The target is a DUF1795 domain-containing protein.

Target sequence: MARYTEPQTIARGGFSIKVPETWWEFDVRPESRDAAIRQMLNDRIRQRPELAPHRETYEAFLRKASHDAWQSGALYCGCMAESFGGDTPVTGSVTVSLVGARTPNGDVLPTDPDRIVAQLGVREAKREGDAWRKATTVDIPGVGLAARTYGIEDISVPGDERTIRVVLMQTFIPVPGQEGKVALVSGSSQLLELTDSFFDIFDAVTSTFRFAE

Starting binder: MRLVLYDFFKSKGLSEEEIFRETFRTLWEFFYTIIFTIYRAQYILQYGDNEDADEFAESQAEDDDETYYSDLQ

Here is the predicted structure of the unmutated complex.
Amino acid sequence: MARYTEPQTIARGGFSIKVPETWWEFDVRPESRDAAIRQMLNDRIRQRPELAPHRETYEAFLRKASHDAWQSGALYCGCMAESFGGDTPVTGSVTVSLVGARTPNGDVLPTDPDRIVAQLGVREAKREGDAWRKATTVDIPGVGLAARTYGIEDISVPGDERTIRVVLMQTFIPVPGQEGKVALVSGSSQLLELTDSFFDIFDAVTSTFRFAE
Amino acid sequence: MRLVLYDFFKSKGLSEEEIFRETFRTLWEFFYTIIFTIYRAQYILQYGDNEDADEFAESQAEDDDETYYSDLQ
Repeated sequence: MARYTEPQTIARGGFSIKVPETWWEFDVRPESRDAAIRQMLNDRIRQRPELAPHRETYEAFLRKASHDAWQSGALYCGCMAESFGGDTPVTGSVTVSLVGARTPNGDVLPTDPDRIVAQLGVREAKREGDAWRKATTVDIPGVGLAARTYGIEDISVPGDERTIRVVLMQTFIPVPGQEGKVALVSGSSQLLELTDSFFDIFDAVTSTFRFAE
Repeated sequence: MRLVLYDFFKSKGLSEEEIFRETFRTLWEFFYTIIFTIYRAQYILQYGDNEDADEFAESQAEDDDETYYSDLQ
């Protein structure tokens, strides 16, 4: 899988994370995302001119997607798409986001990992092939204890009864010195045949996360 | 990622119009999933895992994407 490539370090104000070198960044930062999208489309169309008639549709979509990801709290979005001897390309993502936590009455929620695990909930598969979620604490080297979910989860699609089933791992890392703030490292993939491989990849990438001084 | 999807669908004998639709659907689902799962995580962190978590996430992710998706249909 892509984990054979040497890692690259992603550094932002507040954190760093190492991802495989073959992953590309989907830039969500307001100051640079539009130029990055334009450059990416220029490069792709140069390689496959047949894509040119659809450039404006892709560009409009990608600009909206980057804006919406930033609005949701995402600070970094790393993406992979690789062809591995199979018919379907292997796709996946890891995002780093900053999210807030509050009680229902508006008070800042303590970010102790055990309390977060209690909030996250567990969903057991009742039959083979059902969606499921496990929740646990994990140690992030150099950072400390965090809460994590992992499993096969269903994503609802608007205006239809269909769902998107994904491999999902989400790690909730308390931000030192900031009450009610959590760094969320979220990994997902639709390629269920490689579920265990993706759990390994997401865990390995998340284990490189560090808060920056 | 777009070129990997393009080459894959071309190898399956799809027309250029079919390649565009399938590539765009795949990209839409990919980014929708990212945004949905961030919003759902926010909800669950704040309110716990209940029936409203998926509805909240869908509503937040849908409001911004529906216009672009409908232009393809």

Every structure here, and every gain, loss or tie in binding, was computed rather than measured.

The first mutant was Tyr32Phe+Phe36Tyr, in the binder's second helix. Tyr32 lay along target residues Ile155 to Pro158 and hydrogen-bonded to the Ser156 backbone, while Phe36 touched Ile155. The predicted verdict was essentially unchanged binding, so the starting design remained the parent. Both new rings still met Ile155, and Phe32 kept Pro158, suggesting that the lost hydrogen bond was dispensable in this pairing.

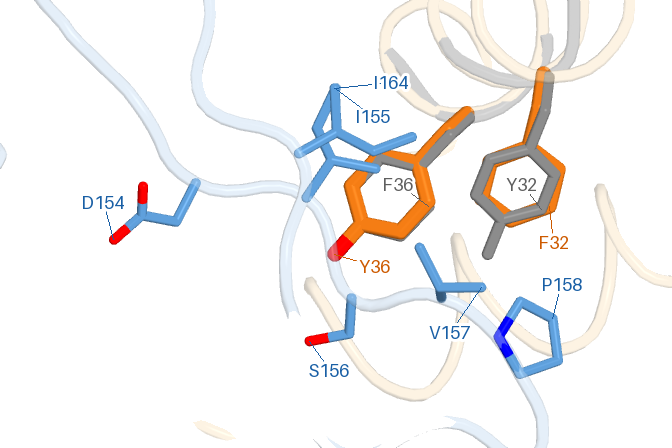
Tyr32Phe+Phe36Tyr beside target Ile155, Ser156 and Pro158, with old side chains gray, new ones orange and target residues blue. Dashes in these pictures mark polar contacts in a single prediction; the text follows the consensus of the predictions, so the two can differ.

Phe30Leu replaced a second-helix ring that rested on target Cys79, Gly92 and Ser93. According to the structural model, it increased binding, and it became the parent. Leucine only grazed those residues, but binder Phe31 now reached Cys79, and binder Glu29 hydrogen-bonded to target Gln190. A smaller side chain may have let its neighbors settle closer.

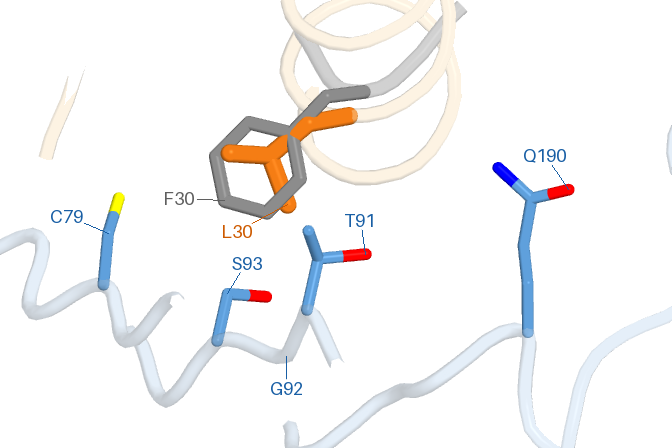
Phe30Leu against target Cys79, Gly92 and Ser93.

Glu62Gln removed a third-helix charge next to target Pro158. This variant roughly kept its predicted affinity and was set aside. Glutamine touched the same proline, so the charge probably mattered little.

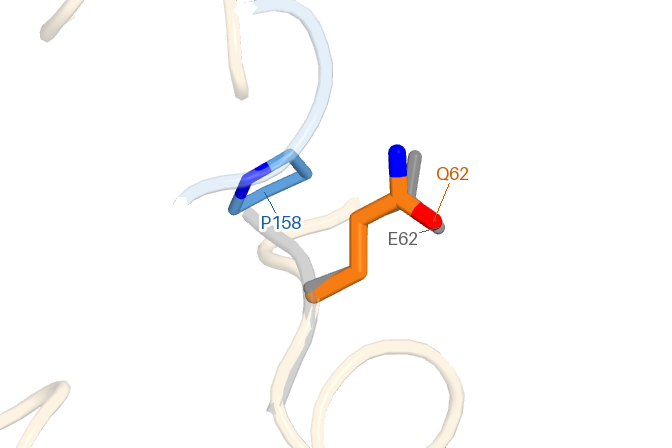
Glu62Gln next to target Pro158.

Trp28Phe+Glu29Leu altered the second helix, where Trp28 touched target Phe61 and Val157, and Glu29 met Ile164, salt-bridged Arg162 and hydrogen-bonded to Gln190. Relative to the parent, the pair seemed to leave modelled complex formation unaffected, and was dropped. Phe28 retained Phe61, while Leu29 took over Val157, perhaps offsetting the lost polar bonds.

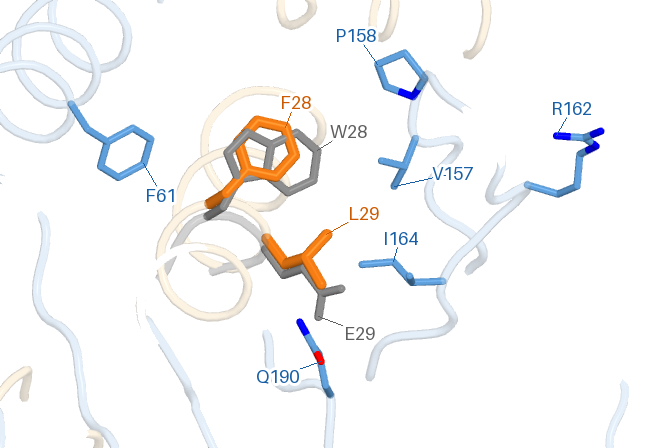
Trp28Phe+Glu29Leu among target Phe61, Val157, Arg162 and Gln190.

Arg2Ile changed a first-helix residue lying against target Leu41 and Tyr58. The swap appeared to leave predicted affinity higher, and it was carried forward. Ile2 contacted target Met40 and Leu51 instead, and binder Met1 gained target Thr91. This greasy patch plausibly suits a compact hydrocarbon better than a long, charged side chain.

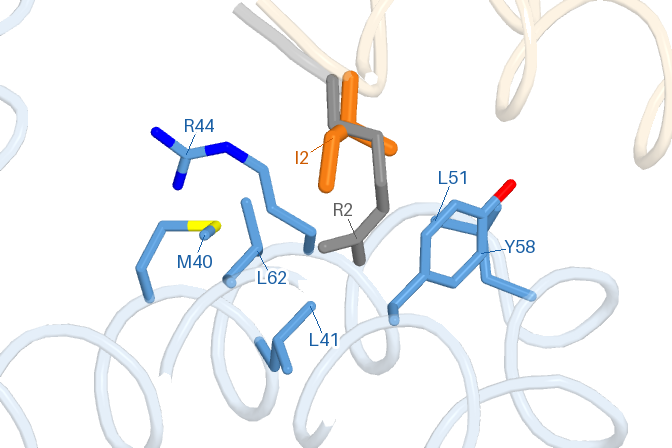
Arg2Ile near target Met40, Leu41, Leu51 and Tyr58.

In Ala41Ser+Asp65Glu, the old second-helix alanine sat on target Phe172, and the third-helix aspartate brushed target Lys64. The computed verdict was little change in binding, and the parent stayed. Ser41 added a hydrogen bond to target Gln170, and Glu65 a salt bridge to target Arg162. Such bonds may only repay the cost of pulling polar groups out of water.

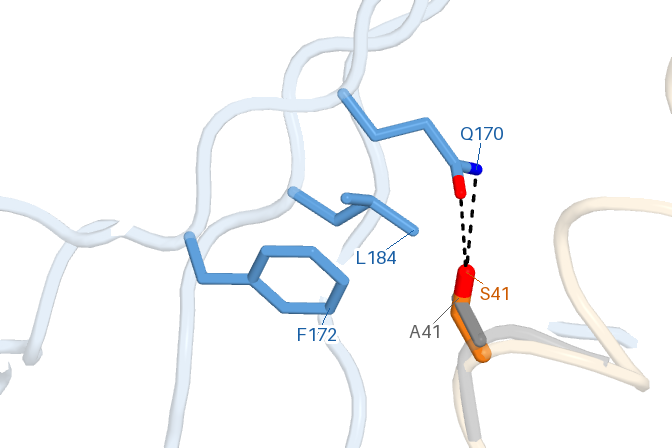
Ala41Ser with target Gln170, Phe172 and Leu184.

Asp71Leu came near the end of the third helix, where aspartate had no steady target partner. The model indicated that binding was about the same, so the swap was not kept. Leucine just skimmed target Thr57, probably burying too little surface to matter.

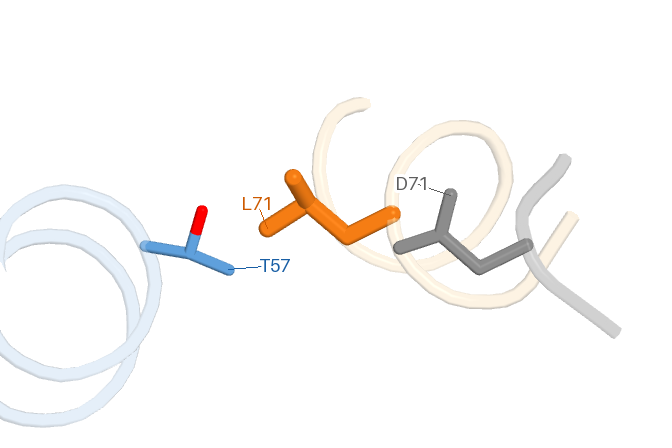
Asp71Leu near target Thr57, with the old binder overlaid on the new pose.

Asp64Phe+Asp71Leu combined that swap with another in the same helix, where Asp64 leaned on target Lys64. This variant gained predicted affinity and became the parent. Phe64 nestled among target Phe61, Lys64, Ala65 and Asp68, while Leu71 now reached Ala60 and Phe61. Since Leu71 alone had done little, the ring likely made the difference, either directly or by helping leucine cover the same target helix.

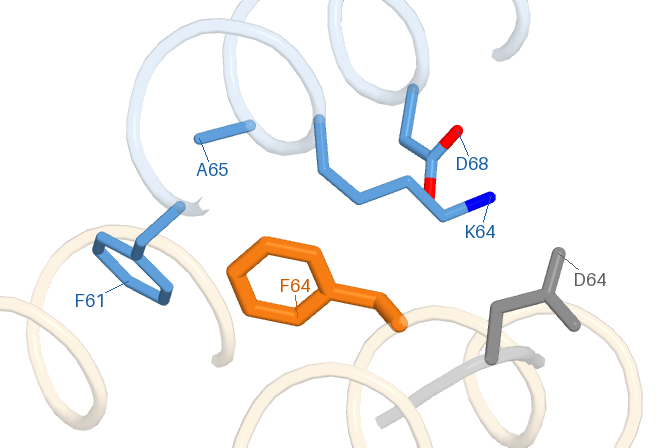
Asp64Phe among target Phe61, Lys64, Ala65 and Asp68, with the old binder overlaid on the new pose.

Asp65Val changed the adjacent binder residue, which by now touched target Pro158. Compared with the parent, it seemed neither to favor nor to disfavor the modelled complex, and was left behind. Valine met the same proline, so its greasiness apparently found nothing more to cover.

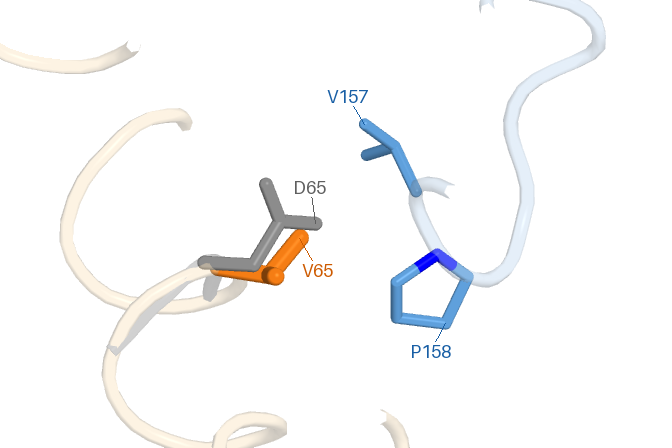
Asp65Val beside target Val157 and Pro158.

Leu5Phe enlarged a first-helix side chain resting on target Pro89. It would seem that predicted affinity stayed where it was, and so did the parent. The ring added target Ala81 and Thr91, but binder Met1 lost Thr91, so one contact may simply have replaced another.

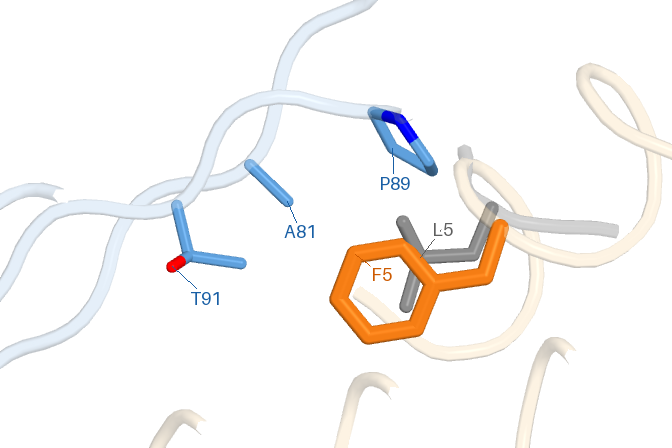
Leu5Phe against target Ala81, Pro89 and Thr91.

Leu45Gly removed a side chain late in the second helix, where leucine touched target Ile116 and Val182 and its backbone hydrogen-bonded to Gln119. The predicted verdict was much the same binding, and leucine was retained. Glycine made only glancing contacts, which leaves unexplained why the loss cost so little.

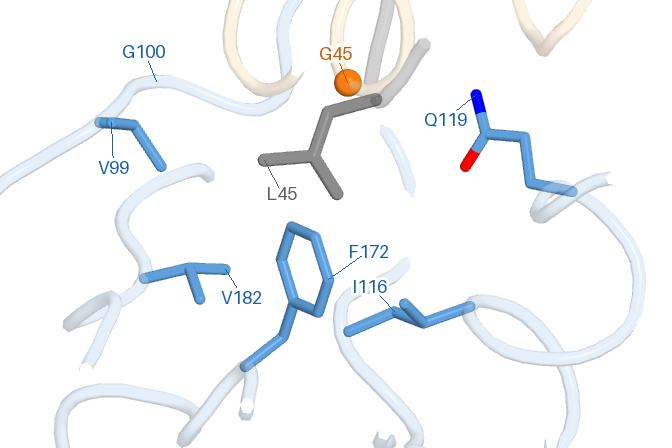
Leu45Gly near target Ile116, Gln119 and Val182.

Val4His+Asp63Tyr spanned the first and third helices. Val4 touched target Ala81 and Glu82, while Asp63 salt-bridged target Lys64 near the like-charged Asp68. According to the model, the pair decreased binding, and it was rejected. His4 gained hydrogen bonds to target Ser83, but Tyr63 merely leaned on Lys64, which binder Phe64 no longer touched. Losing the salt bridge may have hurt, though neither swap was tested alone.

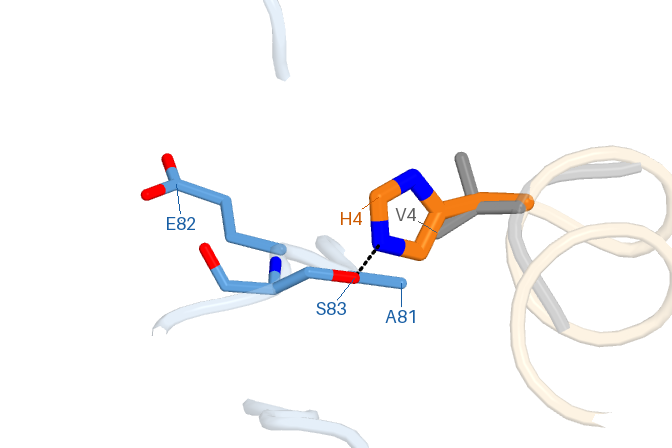
Val4His with target Ala81, Glu82 and Ser83.

Phe8Trp changed a first-helix ring lying along the target loop from Gly86 to Pro89. The variant roughly held its computed affinity and was not adopted. Tryptophan covered the same residues, suggesting that phenylalanine was already large enough.

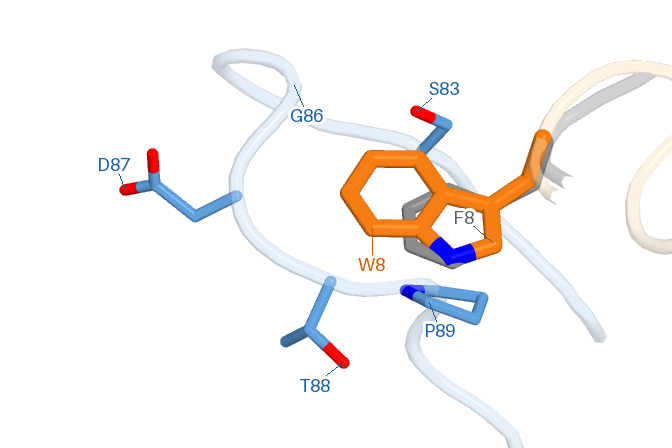
Phe8Trp along target Gly86, Asp87, Thr88 and Pro89.

Ile44His replaced a second-helix residue in contact with target Leu120. Against the parent, modelled complex formation looked unaffected, and isoleucine stayed. His44 lost Leu120 while its backbone hydrogen-bonded to target Gln119, possibly an even trade.

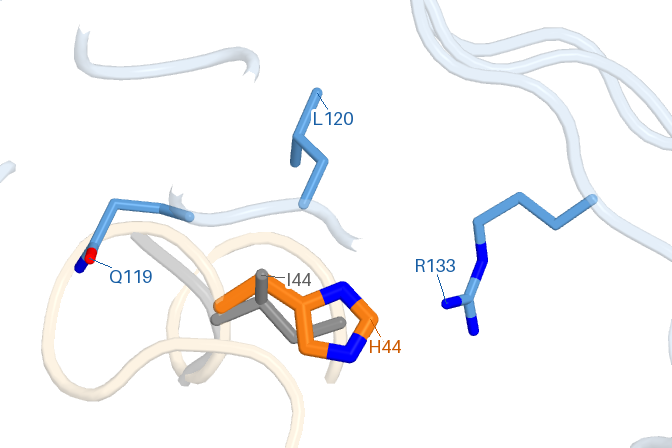
Ile44His near target Gln119, Leu120 and Arg133.

Ile38Thr altered a second-helix residue that sat against target Ser72 and Ser97. Predicted affinity appeared to remain about level, so the parent stood. Threonine kept only Ser72, and these polar neighbors may offer little reward for the larger hydrocarbon.

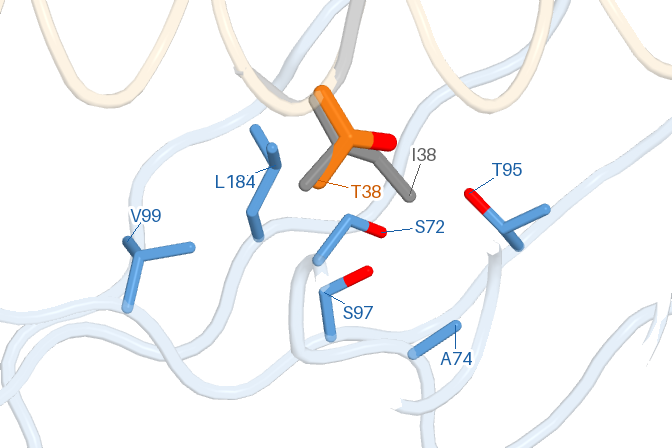
Ile38Thr among target Ser72, Thr95 and Ser97.

Phe20Leu+Phe36Tyr changed two second-helix rings, Phe20 on target His54, Thr57 and Tyr58, and Phe36 on target Ile155. The computed verdict was reduced binding, and the pair was discarded. Tyr36 hydrogen-bonded to target Ser156, but Leu20 lost Thr57, and binder Leu27 slipped off Tyr58. Tyr36 had been tolerated in an earlier pairing, so suspicion falls on the smaller residue at position 20, although no mutant isolated it.

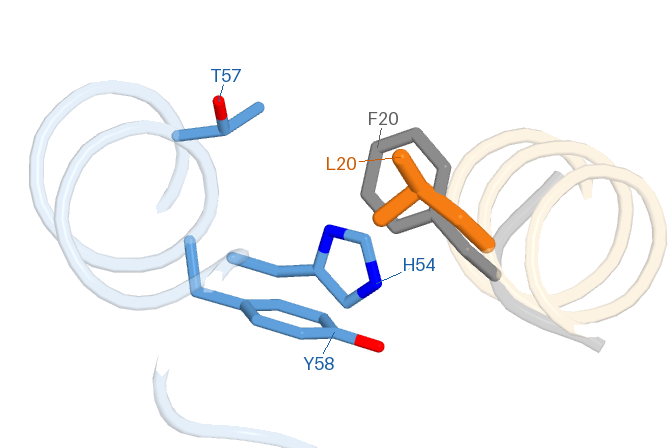
Phe20Leu against target His54, Thr57 and Tyr58.

The best design overall was Arg2Ile+Phe30Leu+Asp64Phe+Asp71Leu, predicted to bind far better than the start, with a confidently modelled interface.

Its sequence: MILVLYDFFKSKGLSEEEIFRETFRTLWELFYTIIFTIYRAQYILQYGDNEDADEFAESQAEDFDETYYSLLQ

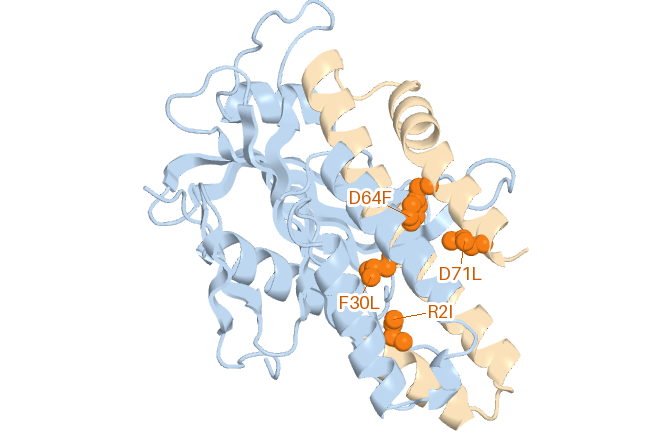
The whole final complex, with the target pale blue, the binder pale orange and side chains that differ from the start as orange spheres.

For this target, the predictions favor hydrophobic side chains sized to their sites. Binder position 2 prefers a compact one against target Met40 and Leu51, and position 30 prefers leucine to phenylalanine beside target Cys79. An aromatic ring at 64, paired with leucine at 71, covers the target helix around Phe61, joining binder Phe24, Trp28 and Phe31. Salt bridges from binder Asp7, Arg40 and Asp49 also remain in the best model, though they were never varied.

The predictions argue for keeping the ring at binder position 20, valine at 4 and the acid at 63, with the caution that each was changed only as part of a pair. They give little reason to enlarge positions 5 and 8, or to chase extra hydrogen bonds at the expense of existing packing.